The target is a PadR family transcriptional regulator from Nostocaceae, possibly a single domain of the full protein. The binder is a 72-residue minibinder.

Target sequence: MAKHQFLLSSLEQDLLTLLRSHNGFYGLEILNVINQVRSKYKIKLLTCGSLYTTLGRMETQNFITSISSKTEKTPRRRYYTISQSGEEALKLIEEYRDRLASWSK

Starting binder: SAKELLYRRFERLKRRIRRLRDRRGGEDSDEIEFLLDFIEDAIRFFRRSPNVPYGEIIYEDLESQVRRVEAR

A model of the two together, with the target as the first chain:
Amino acid sequence: MAKHQFLLSSLEQDLLTLLRSHNGFYGLEILNVINQVRSKYKIKLLTCGSLYTTLGRMETQNFITSISSKTEKTPRRRYYTISQSGEEALKLIEEYRDRLASWSK
Amino acid sequence: SAKELLYRRFERLKRRIRRLRDRRGGEDSDEIEFLLDFIEDAIRFFRRSPNVPYGEIIYEDLESQVRRVEAR
């Protein structure tokens, strides 16, 4: 039986949301996308240190996986993808929020 | 030019982290390789699509992380 972590940080949720919608991103790509969005909302920019620490933790928890890949067109890069466990964790949070939003007295 | 100076700073940082990797002989290798990959990608990205103000922010971030690893 898989252990589920329900309490994800805001950054962890952002990362899973991004990775669920796209086929693998490498680190700078992730940073640039999040910072482009954060800038629009005047949120403090993500640092590469925070990104490294968070990706490492999520990989240890099996919410994401990474592979090194090289093609004729691209240099060797480490690409991060959401795992099935990561998708389930994000779905549980979305369900939780939906239940709150639809709650009636 | 400001673009050329930014590129030279990233290249120096790349050489700096490579020397650190050689000195550490495998210690902190996951973090060092992450930083090296990040620096190499930054060089490629900013060469193709120059944005000096943002590039300076990324450089300062990466340099500070390299400095932290060096201090260990």

The target's site combines helical residues, including G27, L28, L31, N32, C48, G49, L51, Y52 and L55, with loop residues such as Y26, T47 and P75 and the strand residue R77. The binder faces it with its second and third helices.

All structures and binding effects here are computed predictions, not measurements. Each candidate is compared with the baseline, the best design so far. Residues belong to the binder unless assigned to the target.

## Hydrophobic side chains along helix 2

What happens with E31M+F34I+D41F?

Prediction: The modelled interaction gets much weaker, and no reliable pose emerges. In the baseline, E31 and F34 rest against target Y52, while D41 lies against target Y26 and L28 and forms a salt bridge with target R77. Phenylalanine cannot pair charges, and isoleucine lacks F34's ring, but the individual costs cannot be separated.

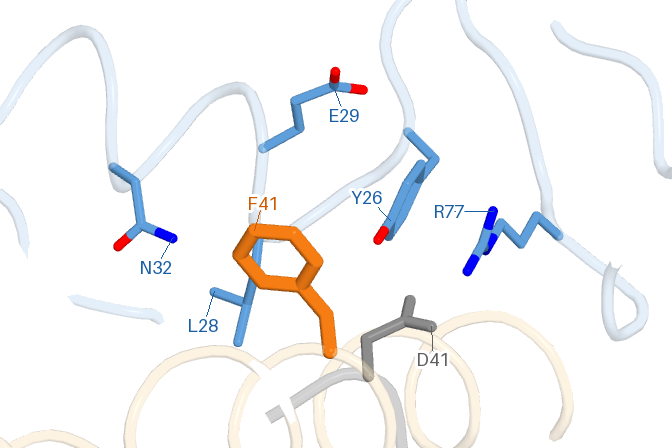
D41F near target Y26, L28 and R77, with the old side chain gray, the new one orange and target residues blue. In every panel, a dashed line is a polar contact in that particular model; the text follows the consensus of the predictions, so the two can differ.

## Tyrosines on helix 3

How does D61Y+L62Y fare?

Prediction: It is very damaging, leaving the binder's placement uncertain. Baseline D61 touches target T47 and hydrogen-bonds to the backbone of target C48, which L62 also contacts. Two large rings may be too much for such a close approach.

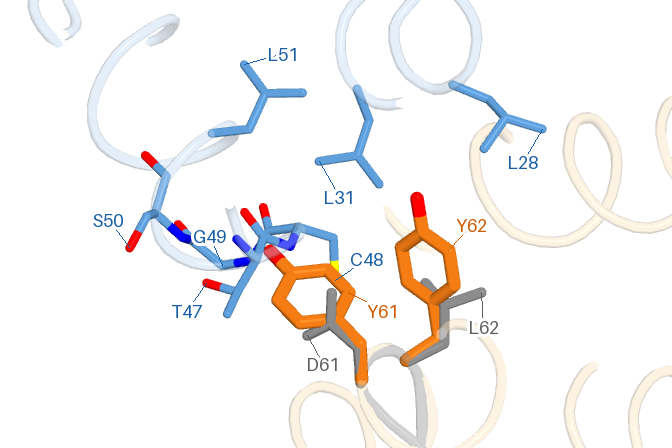
D61Y+L62Y overlaid on the baseline pose, near target T47, C48 and G49.

## Two aspartates on helix 2

What does D30V+D41Y do?

Prediction: Modelled binding weakens sharply, with no dependable pose. D30 only grazes target Y52, so the likelier culprit is D41Y, which puts a bulky, neutral ring where a small acid meets target R77.

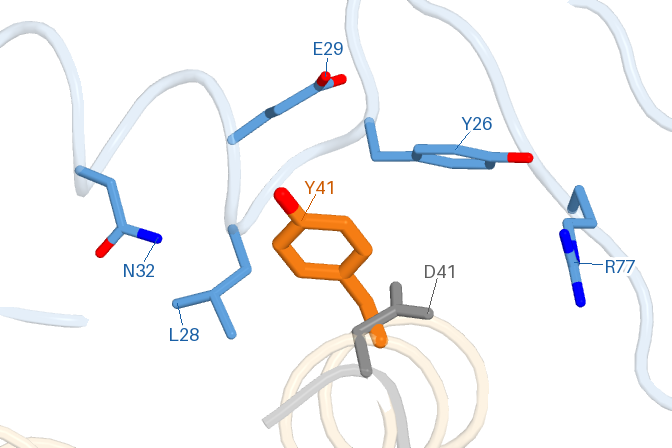
D41Y beside target Y26, L28 and R77.

## Tryptophan and threonine

What about D41W on helix 2 with Q65T on helix 3?

Prediction: D41W+Q65T is highly damaging, and the complex cannot be placed with confidence. Tryptophan brings still more bulk to the spot beside target R77, while the shorter threonine may not reach target C48 and G49 as Q65 does.

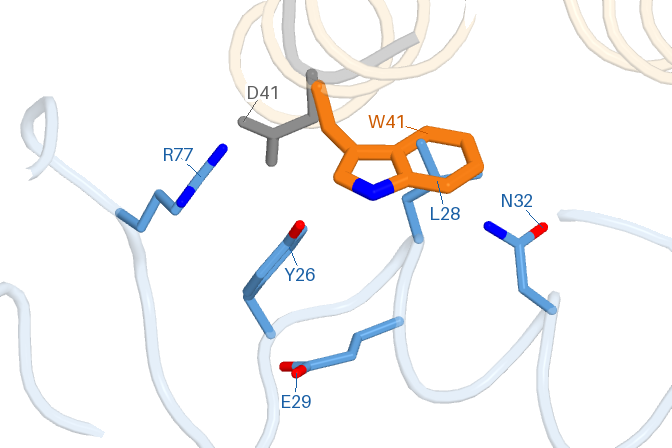
D41W overlaid on the baseline pose, near target Y26, L28 and R77.

## Methionine, histidine and glycine

How does helix 2 take E31M+A42H+R44G?

Prediction: The modelled interaction is far weaker and has no settled pose. Baseline E31 contacts target Y52, A42 brushes target L28, and R44 leans on target P75. Histidine could crowd the interface and glycine could loosen the helix, though neither is tested alone.

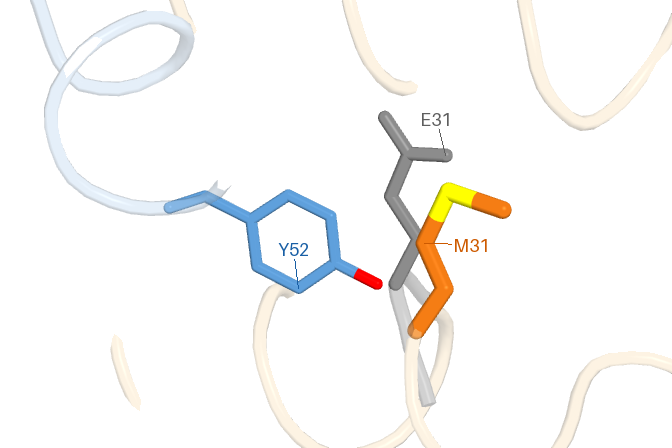
E31M next to target Y52.

## Positions 45, 58 and 70

What follows from F45D on helix 2 with I58L and E70A on helix 3?

Prediction: F45D+I58L+E70A is advantageous and becomes the baseline. F45 had rested on target L28, whereas D45 only skims target Y26, L28 and N32. Position 58, which formerly grazed target L31, now packs against target L28, and F34 gains contact with target L55. Position 70 stays clear of the target.

Leucine may take over the job of covering target L28 and let the helices seat better, but the gain belongs to the three replacements together.

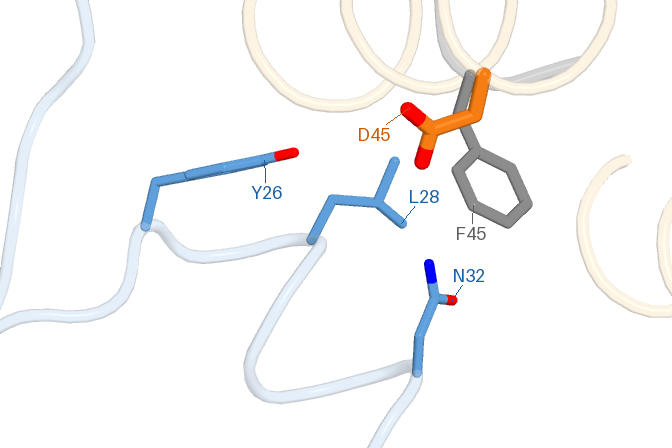
F45D near target Y26, L28 and N32.

## Rearranging charges

What is the effect of R18E on helix 1 with D41G and R44E on helix 2?

Prediction: R18E+D41G+R44E is tolerated, with no clear change, and the baseline stays. Position 18 remains off the interface. G41 gives up the salt bridge and only brushes target L28 and R77. E44 leaves target P75, but also removes a positive charge near target R77.

Elsewhere, E33 forms a salt bridge with target R76, although R21 brings a like charge near that residue. The D41 salt bridge is therefore dispensable in this combination, suggesting that bulk contributes to the trouble with aromatics there.

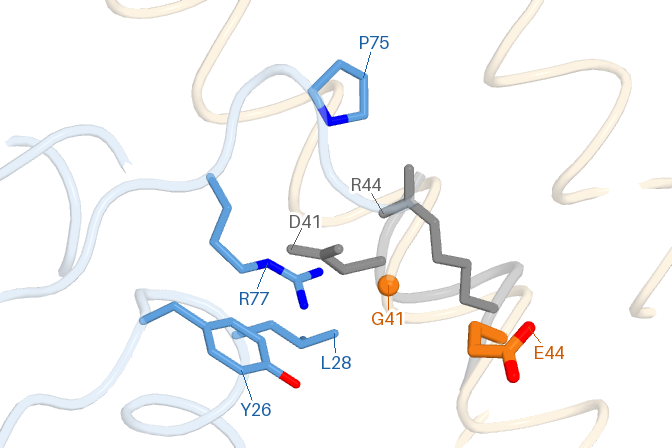
D41G+R44E near target Y26, L28, P75 and R77.

## Valine and glutamine

Where does F34V+D41Q on helix 2 lead?

Prediction: The modelled interaction gets much weaker, without a trustworthy pose. Valine is probably too short to span target Y52 and L55 as F34 does. Glutamine is both longer than D41 and unable to form its salt bridge with target R77.

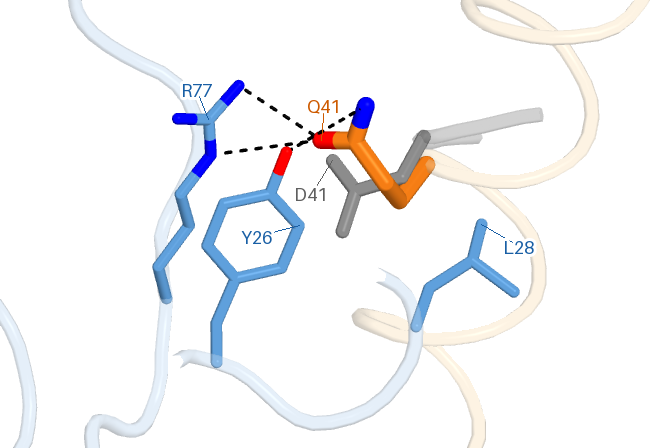
D41Q beside target Y26, L28 and R77.

## Two rings and an acid

How does D45Y on helix 2 combine with L58E and L62F on helix 3?

Prediction: D45Y+L58E+L62F is severely damaging, and no convincing pose remains. L58E puts a charge where leucine covers the hydrophobic target L28, a plausible penalty. The rings also add bulk at D45's light contact near target Y26 and at L62's contact with target C48.

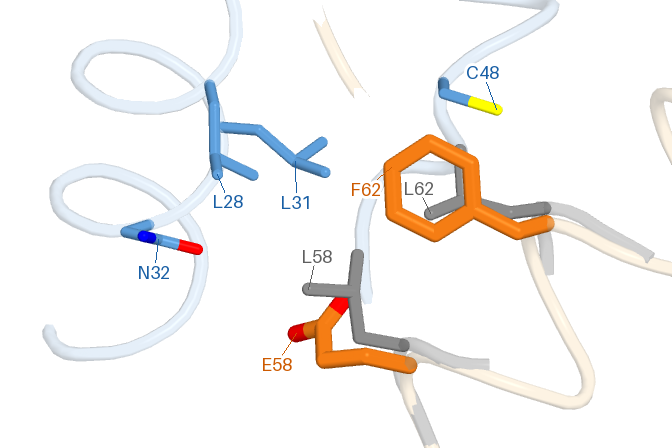
L58E+L62F overlaid on the baseline pose, near target L28, L31 and C48.

## Positions 30, 34 and 61

What comes of D30E and F34M on helix 2 with D61H on helix 3?

Prediction: D30E+F34M+D61H makes the modelled interaction much weaker. E30 still just grazes target Y52. M34 keeps target Y52 but trades target L55 for C48, and H61 preserves the hydrogen bond to the target C48 backbone.

Meanwhile E31 slips off target Y52, L62 off target C48 and Q65 off target G49. This looser packing seems to outweigh D45's new polar links to target Y26 and R77.

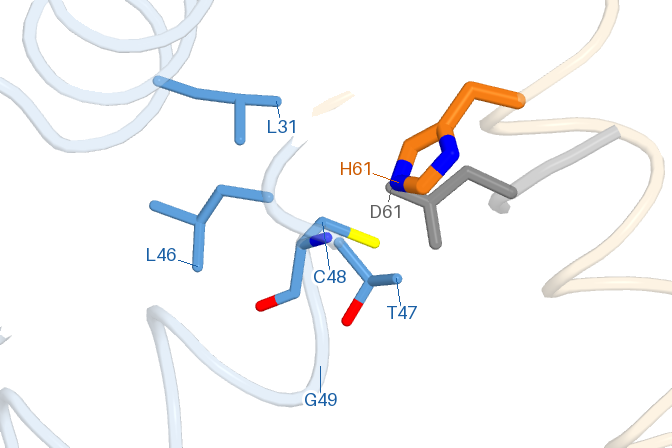
D61H near target T47, C48 and G49.

## Branched side chains on helix 3

What happens when D30N on helix 2 joins L58V and Q65I?

Prediction: D30N+L58V+Q65I is damaging, though less so than the previous candidate. N30 remains marginal at target Y52. The shorter V58 only skims target L28, I65 keeps target C48 but loses G49, and F34 leaves target L55.

D37 gains a salt bridge to target R78 and D45 a hydrogen bond to target Y26, apparently too little to offset the lost packing.

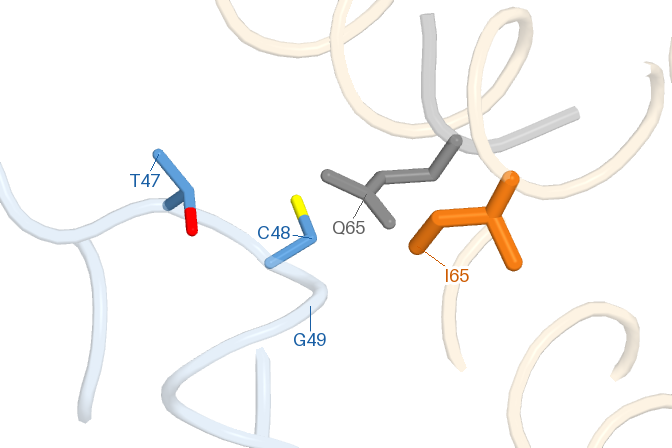
Q65I near target T47, C48 and G49.

## Positions 35, 44 and 61

How do L35Y and R44V on helix 2 fare with D61F on helix 3?

Prediction: L35Y+R44V+D61F weakens modelled binding greatly. Y35 packs against target C48 and Y52, where leucine only brushed C48, and V44 retains target P75. F61 still touches target T47 and C48 but cannot make the backbone hydrogen bond, and Q65 loses target C48.

The rings may crowd this stretch, and D45's added bonds to target Y26 and R77 do not rescue it.

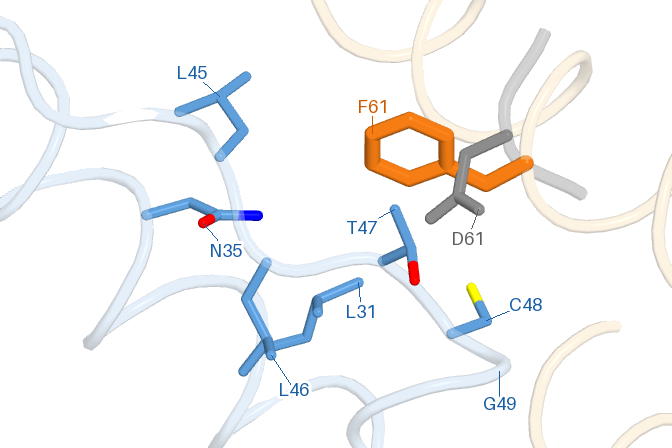
D61F near target L46, T47, C48 and G49.

## Arginine, methionine and tryptophan

What does E31R+L35M+R44W do on helix 2?

Prediction: It is tolerated, roughly matching the baseline, which is kept. R31 maintains the packing and backbone hydrogen bond that E31 makes with target Y52, so the sign of the charge seems unimportant there. W44 stays on target P75, while M35 has no lasting contact. D45 gains bonds to target Y26 and R77, and F34 loses target L55.

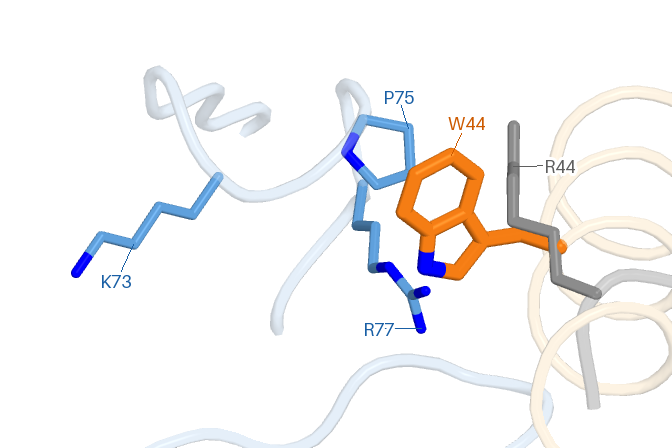
R44W near target K73, P75 and R77.

## A loop serine and a leucine

What about E27S, in the loop before helix 2, with F38L in that helix?

Prediction: The modelled interaction gets stronger, and E27S+F38L is carried forward as the baseline. Position 27 makes no lasting target contact either way. L38 keeps target G27 and L28 but gives up F38's contacts with target L31 and C48, while F34 gains target L51.

A smaller hydrophobic side chain may let the helix settle more snugly, although a contribution from E27S cannot be excluded.

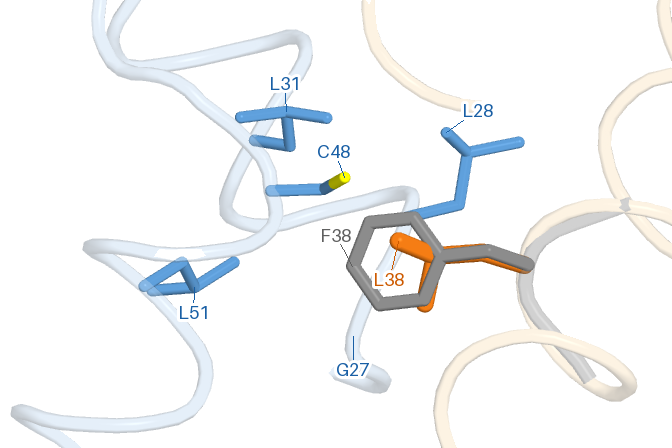
F38L among target G27, L28, L31, C48 and L51.

## Positions 31, 33 and 38

How does helix 2 respond to E31F+E33D+L38Q?

Prediction: The combination is strongly damaging. F31 touches target G49 and Y52 but lacks E31's backbone hydrogen bond, and position 33 stays off the target. Q38 contacts target G27 and C48 and hydrogen-bonds to the backbone of target L28 instead of packing against that residue.

F34 also loses target L55, and Q65 leaves target C48 and G49. A polar amide may be a poor trade in this hydrophobic patch.

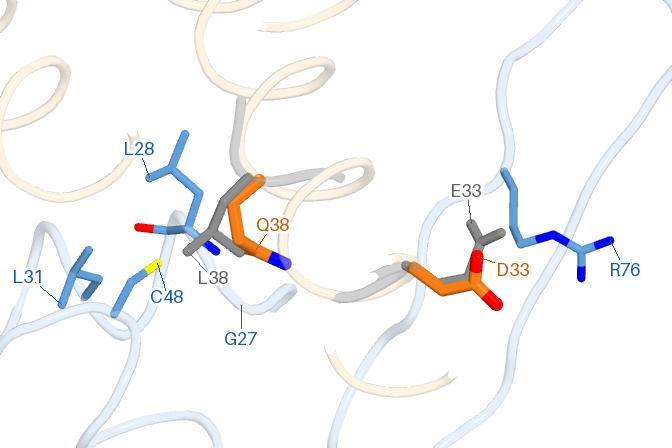
L38Q+E33D with target G27, L28, L31, C48 and R76.

## Alanine, asparagine and glutamate

What results from L35A+D37N+D41E on helix 2?

Prediction: Modelled binding is far weaker, and the binder adopts a different pose. A35 loses leucine's light touch on target C48, and position 37 still has no stable contact. E41 leaves target Y26, L28 and R77 for target T47 and C48, hydrogen-bonding to the latter's backbone. Keeping the negative charge is not enough to preserve the arrangement in this combination.

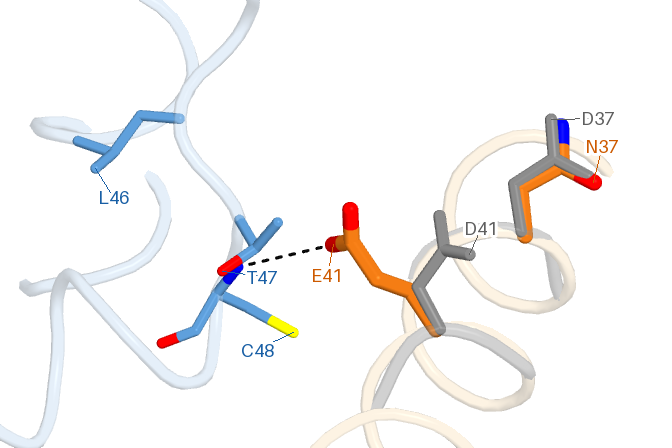
D41E+D37N near target L46, T47 and C48, with the baseline binder overlaid on the candidate's pose.

## One replacement per helix

What happens with R16T+R44E+Y54L, on helices 1, 2 and 3 respectively?

Prediction: It is tolerated, with little net change, so the baseline stands. Position 16 stays away from the target. E44 contacts target P75 and R77 without arginine's like-charge clash, while L54 loses tyrosine's hydrogen bond and most of its contact with target N32.

New polar links join D37 to target R78, D41 to the target L28 backbone and D45 to target Y26. These may balance the loss.

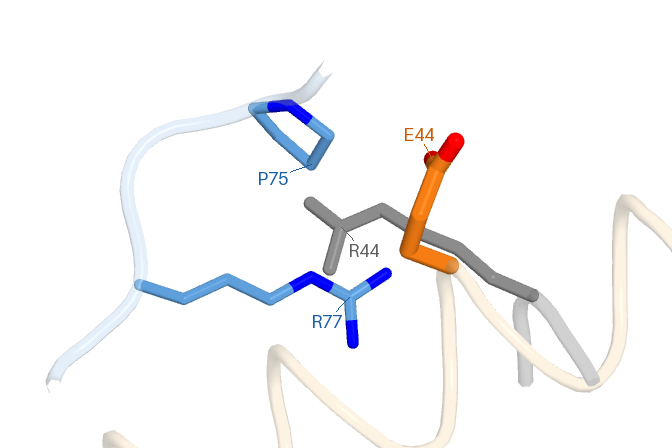
R44E beside target P75 and R77.

## What the predictions favor

The best design carries E27S+F38L+F45D+I58L+E70A. It is predicted to bind far better than the start, with a confidently modelled interface.

Final binder: SAKELLYRRFERLKRRIRRLRDRRGGSDSDEIEFLLDLIEDAIRDFRRSPNVPYGEILYEDLESQVRRVAAR

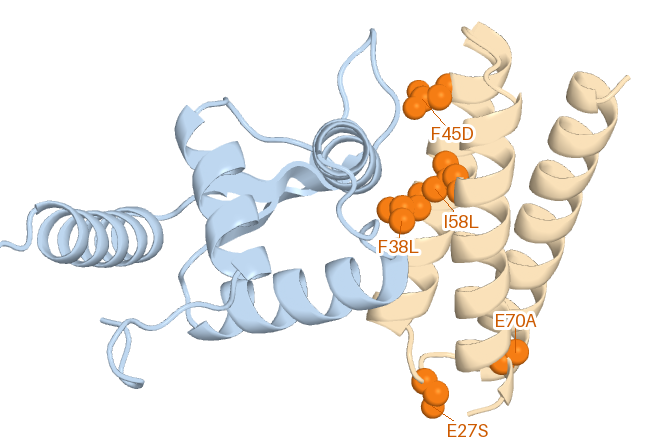
The final complex, with the target pale blue, the binder pale orange and the side chains that differ from the start as orange spheres.

Because replacements come in groups, these preferences are inferences. The predictions favor a well-fitted hydrophobic center: phenylalanine at 34 against target L51, Y52 and L55, leucine at 38 over target G27 and L28, and leucine at 58 on target L28. Candidates that replace F34, make 38 polar, or put valine or a charge at 58 all fare worse.

Around that center, they favor aspartate at 41 beside target R77. Glycine is tolerated there in one combination, but every larger side chain accompanies a steep predicted loss. D61, L62 and Q65 suit the stretch around target C48, with D61 bonding to its backbone, and rings at 61 or 62 are best avoided.

The edges allow more freedom. Position 31 accepts glutamate or arginine against target Y52, position 44 accepts arginine, glutamate or tryptophan near target P75, and Y54's hydrogen bond to target N32 appears replaceable. Extra peripheral salt bridges do not seem to make up for disturbing the central packing.